# Tuning a minibinder against a Bacillales HEPN AbiU2-like domain-containing protein

Target sequence: MKTLNDHFNDEVEKINSLEGVNHQFLSINLTAINDIFGYIFSLNYLKNKAETKNYFGSEFEITFSLLLESFYALITGQCRSALLLLRAAQEANFKFVLEKERGVMLNDNPTLEFKKLNFRFSETKTQFIKDLKKCLDENEFSEYYRSVERNLTLYNRLSVVSHSVSKSTPITNVEYFSSLRNDTIMDKDKYFKLFHDVFDNIFLLNYFLIRESLIYWDSYNLQDLLRIMYGKKRTNSLIKIVKKDKISS

Starting binder: SEQERQNKISRFKRLVKRYNYDYKMVQKKIDDNPGKLTPEELQELQDDLAAIAEFKQMALDIIAKLES

Predicted complex (target, then binder):
């Protein structure tokens, strides 16, 4: 019987066989890329699990497709394209999570009124916080509130590096077709940390979105999933937030 | 403790609210696509409705036990 981690490792091996992969880029950056893939694997697991799949529905398809496209651009060595796609995924995800939270609230209390969202992302974060306060205690769910706040910070960072408005941009420009898919990362630590942190934030927003469905989950099964992305201490903290039970070691 | 019991009741009540919404959204997919779903797609959505109803009833049973 394969464990969930065994299935994750099988999927990691399939990445090497994808058409178009830049194998040198993948080999050099393998640890960072596998860490990022852990989030994709885990989101795919959740969107197909009976207890949580209906939270995602067809409305999540654009977000997940953009995450896959961003990851594919990354492993083909198109590092700027990967960040642009990631920002698009972040935008789609934030709207998705907010609309789902609103939907549950409205279905429970049809007299609630929500401000129509506009195109400014900073206003969307502020409104998301106000909407969550209608149903979730801020102290009890402080990590969820912090994840919503952090989403705007990460969006601004992505916007800076994607639009190349600063010389601190960690990626060189493609000079001609011969350099396509061989982007040079001038600051690997900055690039991969940003990429990882955005994936982490996207996962956490969905994790907190599905929080109520996790009540029934066996804590060891939830631990196995979270350990794909997180160390033991962080895993235990995330389980405690949604189940309010400590994990037996 | 009594506080732990009340906290569990509150969590399962929130879960029921989520299942009510999930049920509505799956039913809406069926209702909004008359004649547009393959037999396989329709069966999958109907299976989803049945599963959501089962999960909801389990939560309601737990709430009833905790309140008794």
């Amino acid at each position: 019987m394969k464990t969930l981690n065994d299935h994750f490792n099988d999927e990691v091996e399939k990445i090497n066989s994808l058409e178009g992969v830049n194998h040198q880029f993948l080999s050099i950056n393998l640890t960072a890329i596998n860490d990022i893939f852990g989030y994709i694997f885990s989101l795919n697991y959740l969107k197909n699990k009976a207890e949580t799949k209906n939270y995602f529905g067809s409305e999540f398809e654009i977000t997940f497709s953009l995450l896959l496209e961003s990851f594919y651009a990354l492993i083909t060595g198109q590092c700027r394209s990967a960040l642009l796609l990631l920002r698009a995924a972040q935008e789609a995800n934030f709207k998705f999570v907010l609309e789902k939270e609103r939907g549950v609230m409205l279905n429970d209390n049809p007299t609630l009124e929500f401000k129509k969202l506009n195109f400014r992302f900073s206003e969307t974060k502020t409104q998301f916080i106000k909407d969550l306060k209608k149903c979730l205690d801020e102290n009890e769910f402080s990590e969820y509130y912090r994840s919503v706040e952090r989403n705007l910070t990460l969006y601004n960072r992505l916007s800076v590096v994607s639009h190349s408005v600063s010389k601190s941009t960690p990626i060189t420009n493609v000079e001609y077709f011969s350099s396509l898919r061989n982007d040079t990362i001038m600051d690997k630590d900055k690039y991969f940390k940003l990429f990882h942190d955005v994936f982490d934030n996207i996962f956490l927003l969905n994790y907190f979105l599905i929080r109520e469905s996790l009540i029934y989950w066996d804590s060891y099964n939830l631990q196995d999933l979270l350990r794909i992305m997180y160390g033991k201490k962080r895993t235990n903290s995330l389980i405690k937030i949604v189940k309010k039970d400590k994990i037996s070691s | 403790s009594e506080q732990e019991r009340q906290n569990k009741i509150s969590r399962f009540k929130r879960l029921v609210k989520r299942y009510n919404y999930d049920y509505k959204m799956v039913q809406k997919k069926i209702d909004d696509n008359p004649g547009k779903l393959t037999p396989e797609e329709l069966q999958e959505l109907q299976d989803d409705l049945a599963a959501i109803a089962e999960f909801k009833q389990m939560a309601l049973d737990i709430i009833a036990k905790l309140e008794s």

The 68-residue binder meets the target with two helices. Its helix 1 runs along target V104, N107 and D108 and over the stretch from E212 to Y216. Helix 2 reaches target E51, K53, N54 and Y216. All structures and binding outcomes here are computed, and none is measured. Each variant is built on the running best and compared with it.

## The contact face of helix 1

In this model, Y to H at position 21 plus A to S at position 59 appears to leave the binder far worse at binding. Binder Y21 lies against target G103, V104 and N107, while the A59 backbone in helix 2 hydrogen-bonds to target Y216. The variant cannot be placed reliably on the target. A smaller, more polar ring may cover the V104 patch poorly, but either mutation could be responsible.

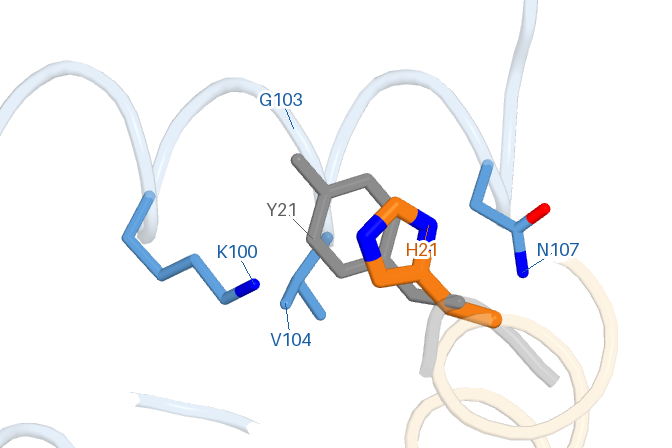
Y to H at position 21 near target G103, V104 and N107, with the old side chain gray, the new one orange and target residues blue. These views use one predicted model apiece and draw its polar contacts as dashes; the description keeps to bonds found in a majority of the models.

Flag on L to H at position 15 with K to F at position 17: possible large affinity loss. Binder L15 nestles against target E212, I215 and Y216, and K17 forms a salt bridge with target D108. No trustworthy complex emerges. Plausibly, histidine is too polar for the first site and phenylalanine forfeits the charge pairing at the second.

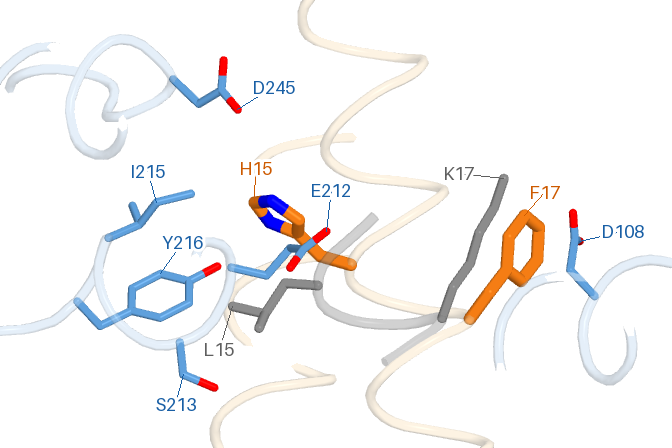
L to H at position 15 and K to F at position 17, with target D108, E212, I215 and Y216.

When N to S at position 7 and R to K at position 18 are introduced, predicted binding improves. Position 7 makes no lasting target contact either way. Binder R18 pairs with target E101, whereas K18 pairs with E212, keeping the V104 contact and the hydrogen bond to the L209 backbone. Binder L15 also gains contact with target S213, Y21 with K100, and F55 with Y216. The slimmer lysine may let the helices settle better, though its share is not isolated. Both mutations carry forward.

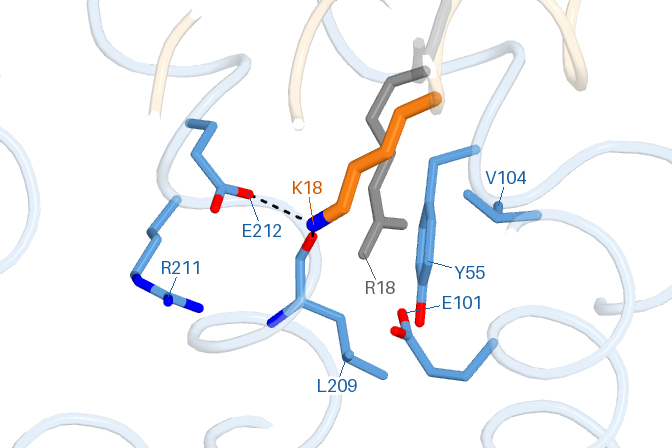
R to K at position 18 among target E101, V104, L209 and E212.

With N to P at position 20 and D to N at position 48, modelled binding weakens sharply. Binder N20 only grazes target N107, while D48 in helix 2 forms a salt bridge with target K53. The variant has no dependable bound arrangement. Proline could kink helix 1, and asparagine removes the charge facing K53, so both are suspects.

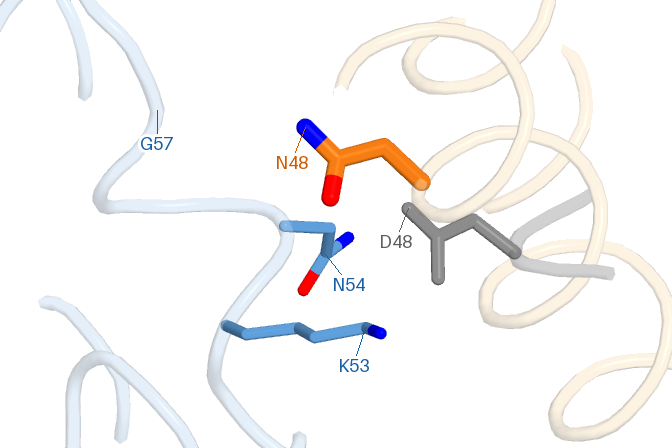
D to N at position 48 beside target K53 and N54.

## Around target N54, Y55 and Y216

The mutant with D to F at position 22 should bind more avidly than the running best. Both side chains touch target N54 and Y55, but a phenyl ring probably covers them better and avoids the cost of partly burying a carboxylate. Binder K24 gains a hydrogen bond to target N107, and R14 and K18 no longer sit close to the like-charged target R211, although Y21 loses K100. F22 carries forward.

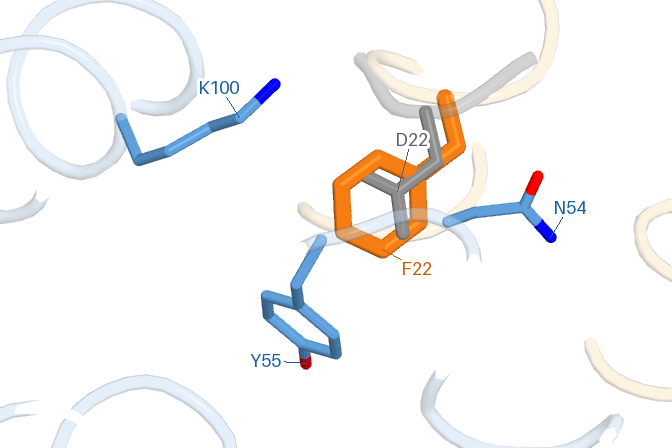
D to F at position 22 against target N54 and Y55.

For the variant with F to S at position 22 and F to V at position 55, the predicted strength of binding shrinks drastically. It removes the ring on target N54 and Y55 along with the helix 2 ring on target A50, E51 and Y216. No convincing complex is found, perhaps because the small replacements leave too much surface uncovered.

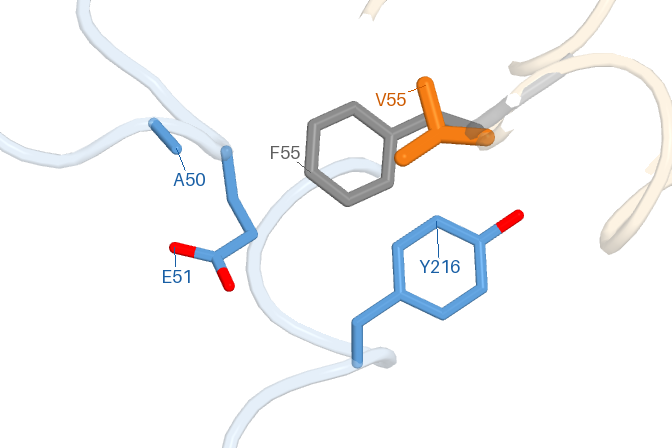
F to V at position 55 near target A50, E51 and Y216, with the variant overlaid on the earlier design's pose.

In this model, F to Y at position 12 plus Y to L at position 19 appears to leave the binder better at binding. Binder Y12 keeps target I215 and adds Y216, while L19 gives up the Y216 contact that Y19 makes. Binder R11 gains a hydrogen bond to the target V242 backbone, and K8 loses D245. Target Y216 effectively trades aromatic partners, possibly for a better fit. Neither mutation can be credited alone, and both carry forward.

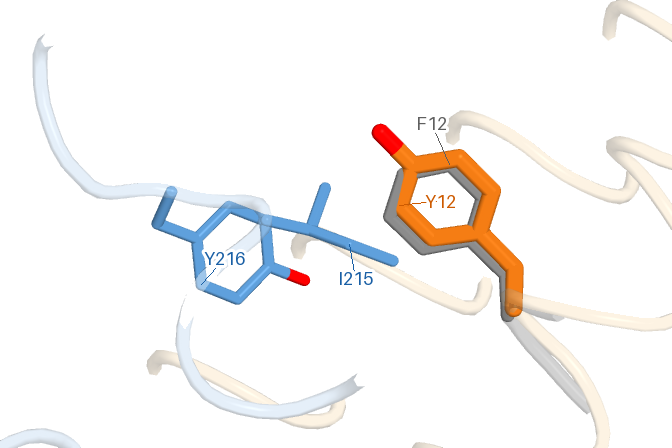
F to Y at position 12 beside target I215 and Y216.

Flag on K to R at position 18 with F to E at position 22: possible steep affinity loss. Binder R18 forms salt bridges with target E101 and E212 and a hydrogen bond with Y55, but sits close to the positive R211. Binder E22 still touches target N54 and Y55, while R14 loses F141 and L15 loses S213. Returning a carboxylate to a site that favors phenylalanine over aspartate is the likelier problem.

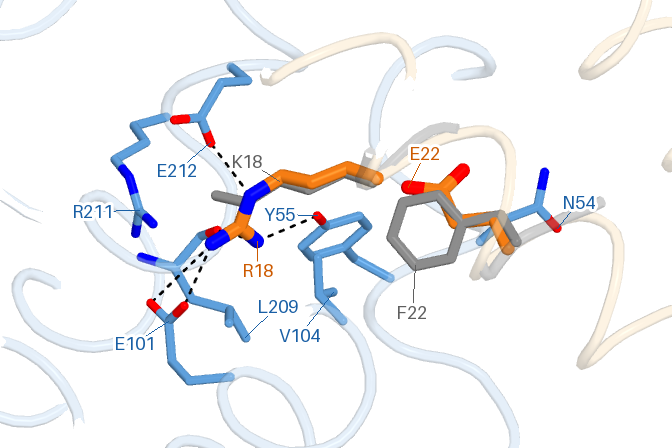
K to R at position 18 and F to E at position 22, with target N54, Y55, E101, R211 and E212.

## Target K53, V104 and their surroundings

When E to K at position 44 is introduced, predicted binding is essentially unchanged, so the running best stands. This helix 2 residue loses its salt bridge with target K53 and finds no new partner. The pairing seems dispensable, perhaps because it is exposed to water and binder D48 also serves K53.

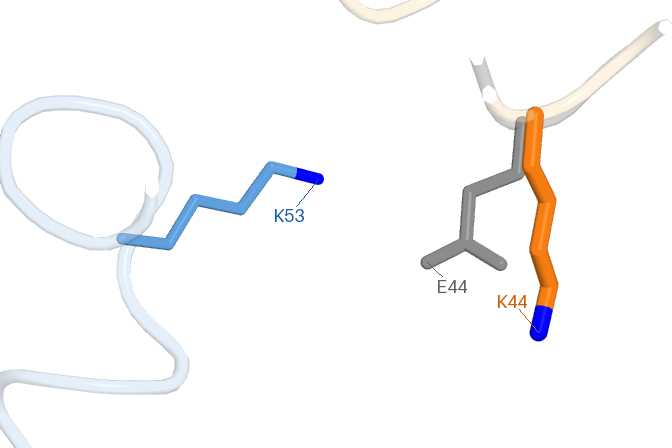
E to K at position 44 near target K53.

With Y to L at position 21, modelled binding weakens greatly. Leucine still touches target V104 and N107 but misses G103, and binder I52 loses target N54. Glycine has no side chain, so it leaves a flat patch on the target helix, which a broad ring probably covers better than a branched side chain does.

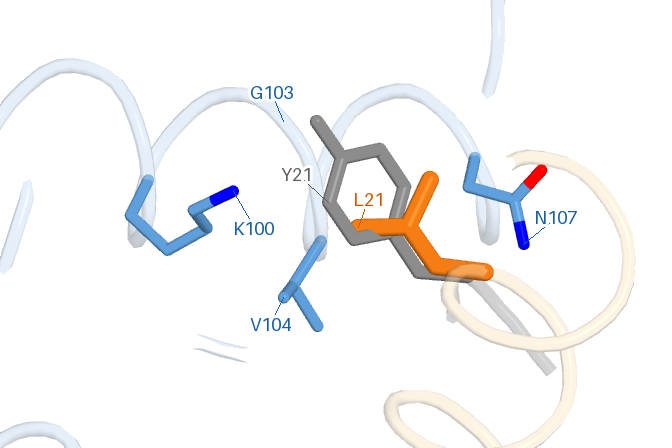
Y to L at position 21 over target G103, V104 and N107.

The mutant with M to I at position 58 should bind about as well as the running best, and is not kept. Either side chain rests against target Y216, suggesting that both supply enough hydrophobic surface. Binder S7 and R11 gain polar contacts with target E140. Possibly offsetting that, R11 approaches target R211 and loses its hydrogen bond to V242, and A59 loses its bond to Y216.

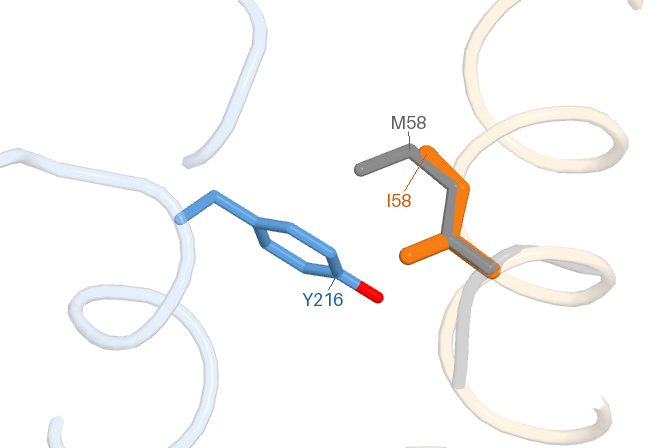
M to I at position 58 against target Y216.

## The charged patch around target E212

For the variant with K to R at position 18 and K to P at position 24, the predicted strength of binding persists, and the running best stays. Binder R18 again adds a salt bridge with target E101 and a hydrogen bond with Y55, while nearing R211. P24 loses the hydrogen bond to target N107, but the binder N20 backbone picks one up. Unless the mutations cancel out, arginine is acceptable here, which points to E22 as the liability in the earlier pair. Why a helix proline is tolerated is unclear.

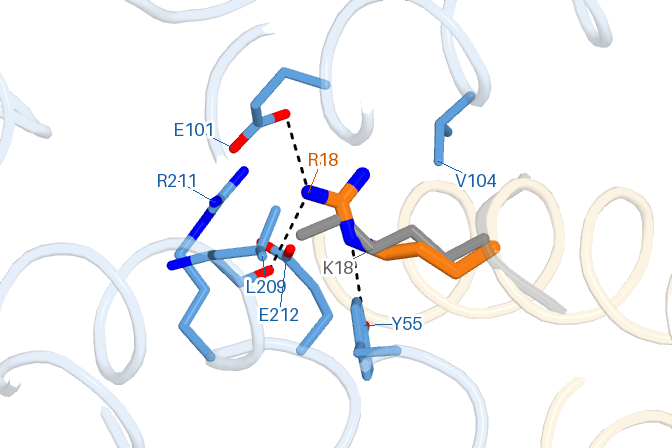
K to R at position 18 among target Y55, E101, L209, R211 and E212.

In this model, K to S at position 18 appears to leave the binder much worse at binding. Serine hydrogen-bonds to target Y55 but loses V104, the L209 backbone and the E212 salt bridge. Binder R11 pairs with E212 instead, while R14 loses target F141 and F55 loses Y216. The site seems to need a long stem to cross V104 and a positive tip, which lysine and arginine both provide.

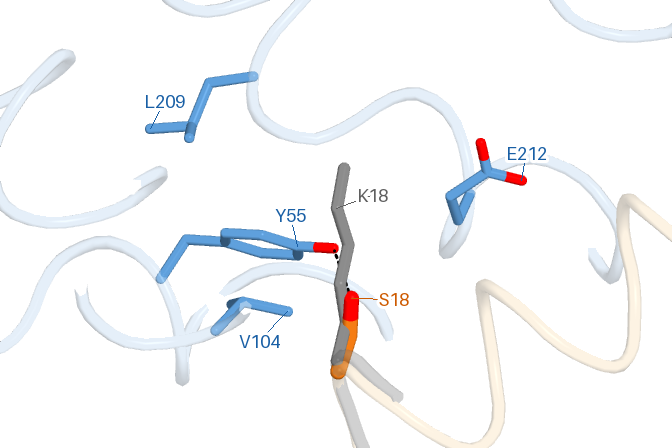
K to S at position 18 with target Y55, V104, L209 and E212.

Flag on R to D at position 14 with D to T at position 48: possible major affinity loss. In the running best, binder R14 bridges target E140 and E212 and leans on F141, while D48 pairs with target K53. The variant yields no reliable placement. An aspartate between glutamates would likely be repelled, and threonine cannot replace the K53 salt bridge, so the blame may be shared.

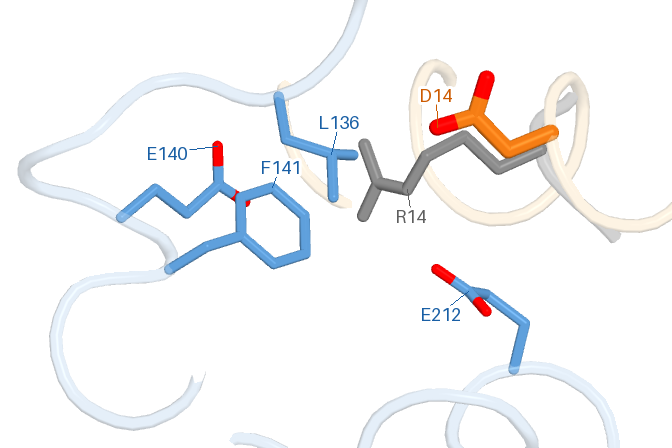
R to D at position 14 near target E140, F141 and E212, with the variant overlaid on the earlier design's pose.

When R to N at position 14 and A to E at position 59 are introduced, predicted binding is greatly weakened. Binder N14 still touches target E212 but loses F141 and the salt bridges. E59 contacts and hydrogen-bonds to target Y216, while binder L15 loses Y216, I52 loses N54 and F55 loses A50. A new pairing of binder R11 with target E140 evidently does not compensate. The missing arginine, crowding by glutamate, or both could explain the drop.

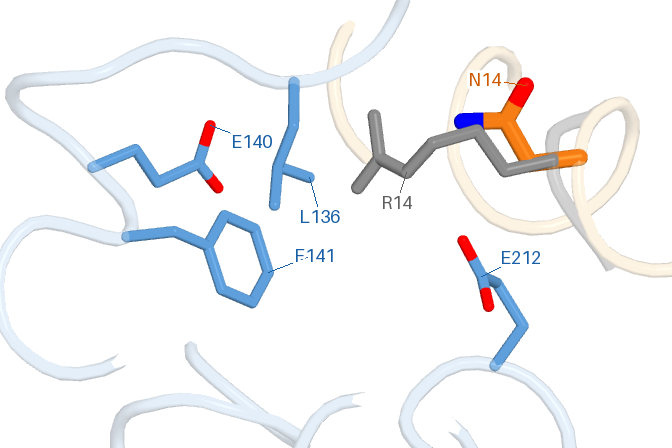
R to N at position 14 beside target E140, F141 and E212.

## The aromatic contacts and the rim

With Y to F at position 21 and F to N at position 55, modelled binding holds steady, and neither is kept. Binder F21 retains target G103, V104 and N107, suggesting that the ring matters more than the hydroxyl. N55 loses target A50 and E51 and only brushes Y216. Barring compensation, the ring at 55 is expendable, which makes S22 the stronger suspect in the earlier pairing with V55.

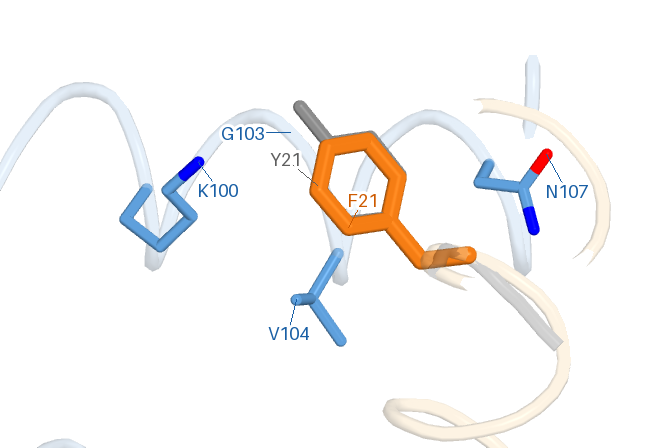
Y to F at position 21 over target G103, V104 and N107.

The mutant with F to W at position 22 should bind less avidly than the running best. Tryptophan keeps target N54 and Y55 and adds a hydrogen bond to Y55, while binder K18 gains packing against target E212. These contacts do not explain the loss, though the larger ring may fit awkwardly.

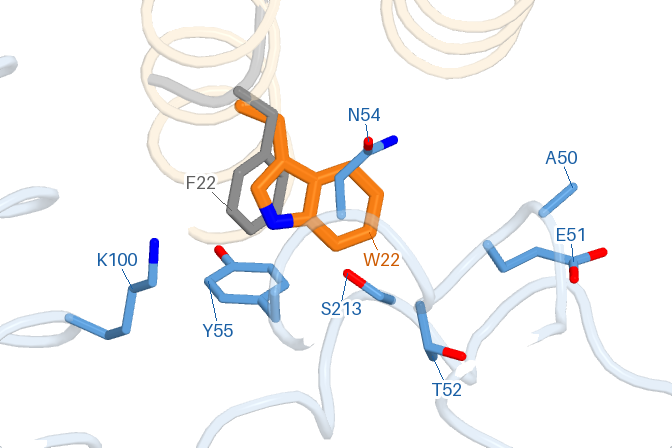
F to W at position 22 beside target N54 and Y55.

For the variant with K to Q at position 8, the predicted strength of binding stays about level, so it is not adopted. Binder K8 has no consistent target partner, and Q8 merely skims target D245. This rim position probably contributes little either way.

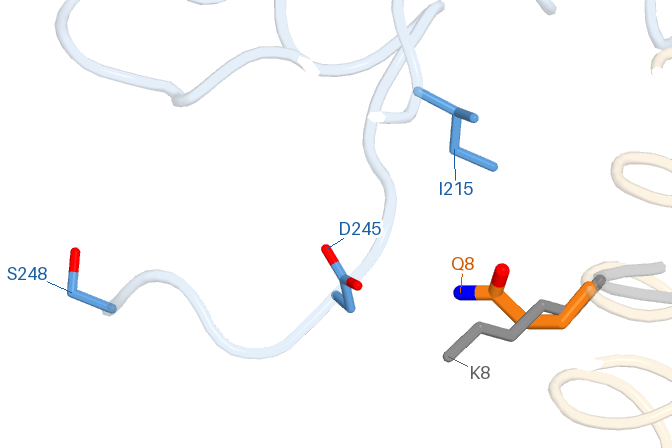
K to Q at position 8 near target D245.

## The overall best design

The best design combines N to S at position 7, F to Y at position 12, R to K at position 18, Y to L at position 19 and D to F at position 22. It is predicted to bind far better than the start, with a confidently modelled interface.

Final binder: SEQERQSKISRYKRLVKKLNYFYKMVQKKIDDNPGKLTPEELQELQDDLAAIAEFKQMALDIIAKLES

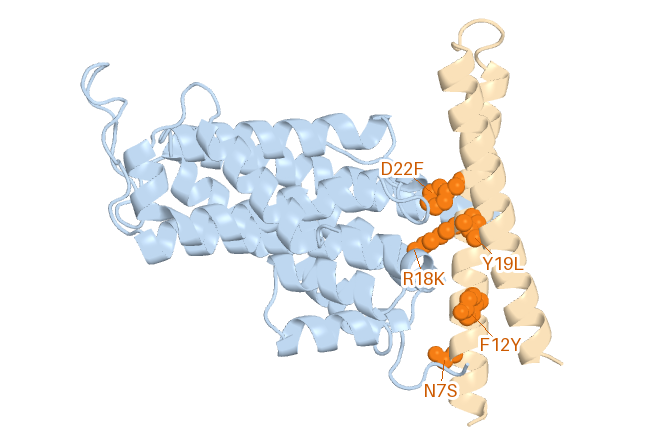
The whole final complex, with the target pale blue, the binder pale orange and side chains that differ from the start as orange spheres.

## What this target wants

The predictions favor an interface carried mainly by binder helix 1. Position 18 wants a long, positive side chain, K or probably R, reaching across target V104 to L209 and E212. Position 21 wants Y or probably F over target G103, V104 and N107. Position 22 favors F against target N54 and Y55.

Evidence from paired mutations is less certain, but supports R14 between target E140 and E212, L15 and Y12 near target Y216, and K17 opposite target D108. In helix 2, it supports keeping D48 opposite target K53 and a small A59. Binder positions 8, 44, 55 and 58 appear more forgiving.

The predictions argue against shortening position 18, replacing the ring at 21 with leucine, and putting an acid or tryptophan at 22. Extra hydrogen bonds alone do not guarantee better predicted binding here, and side-chain size and shape seem to matter at least as much.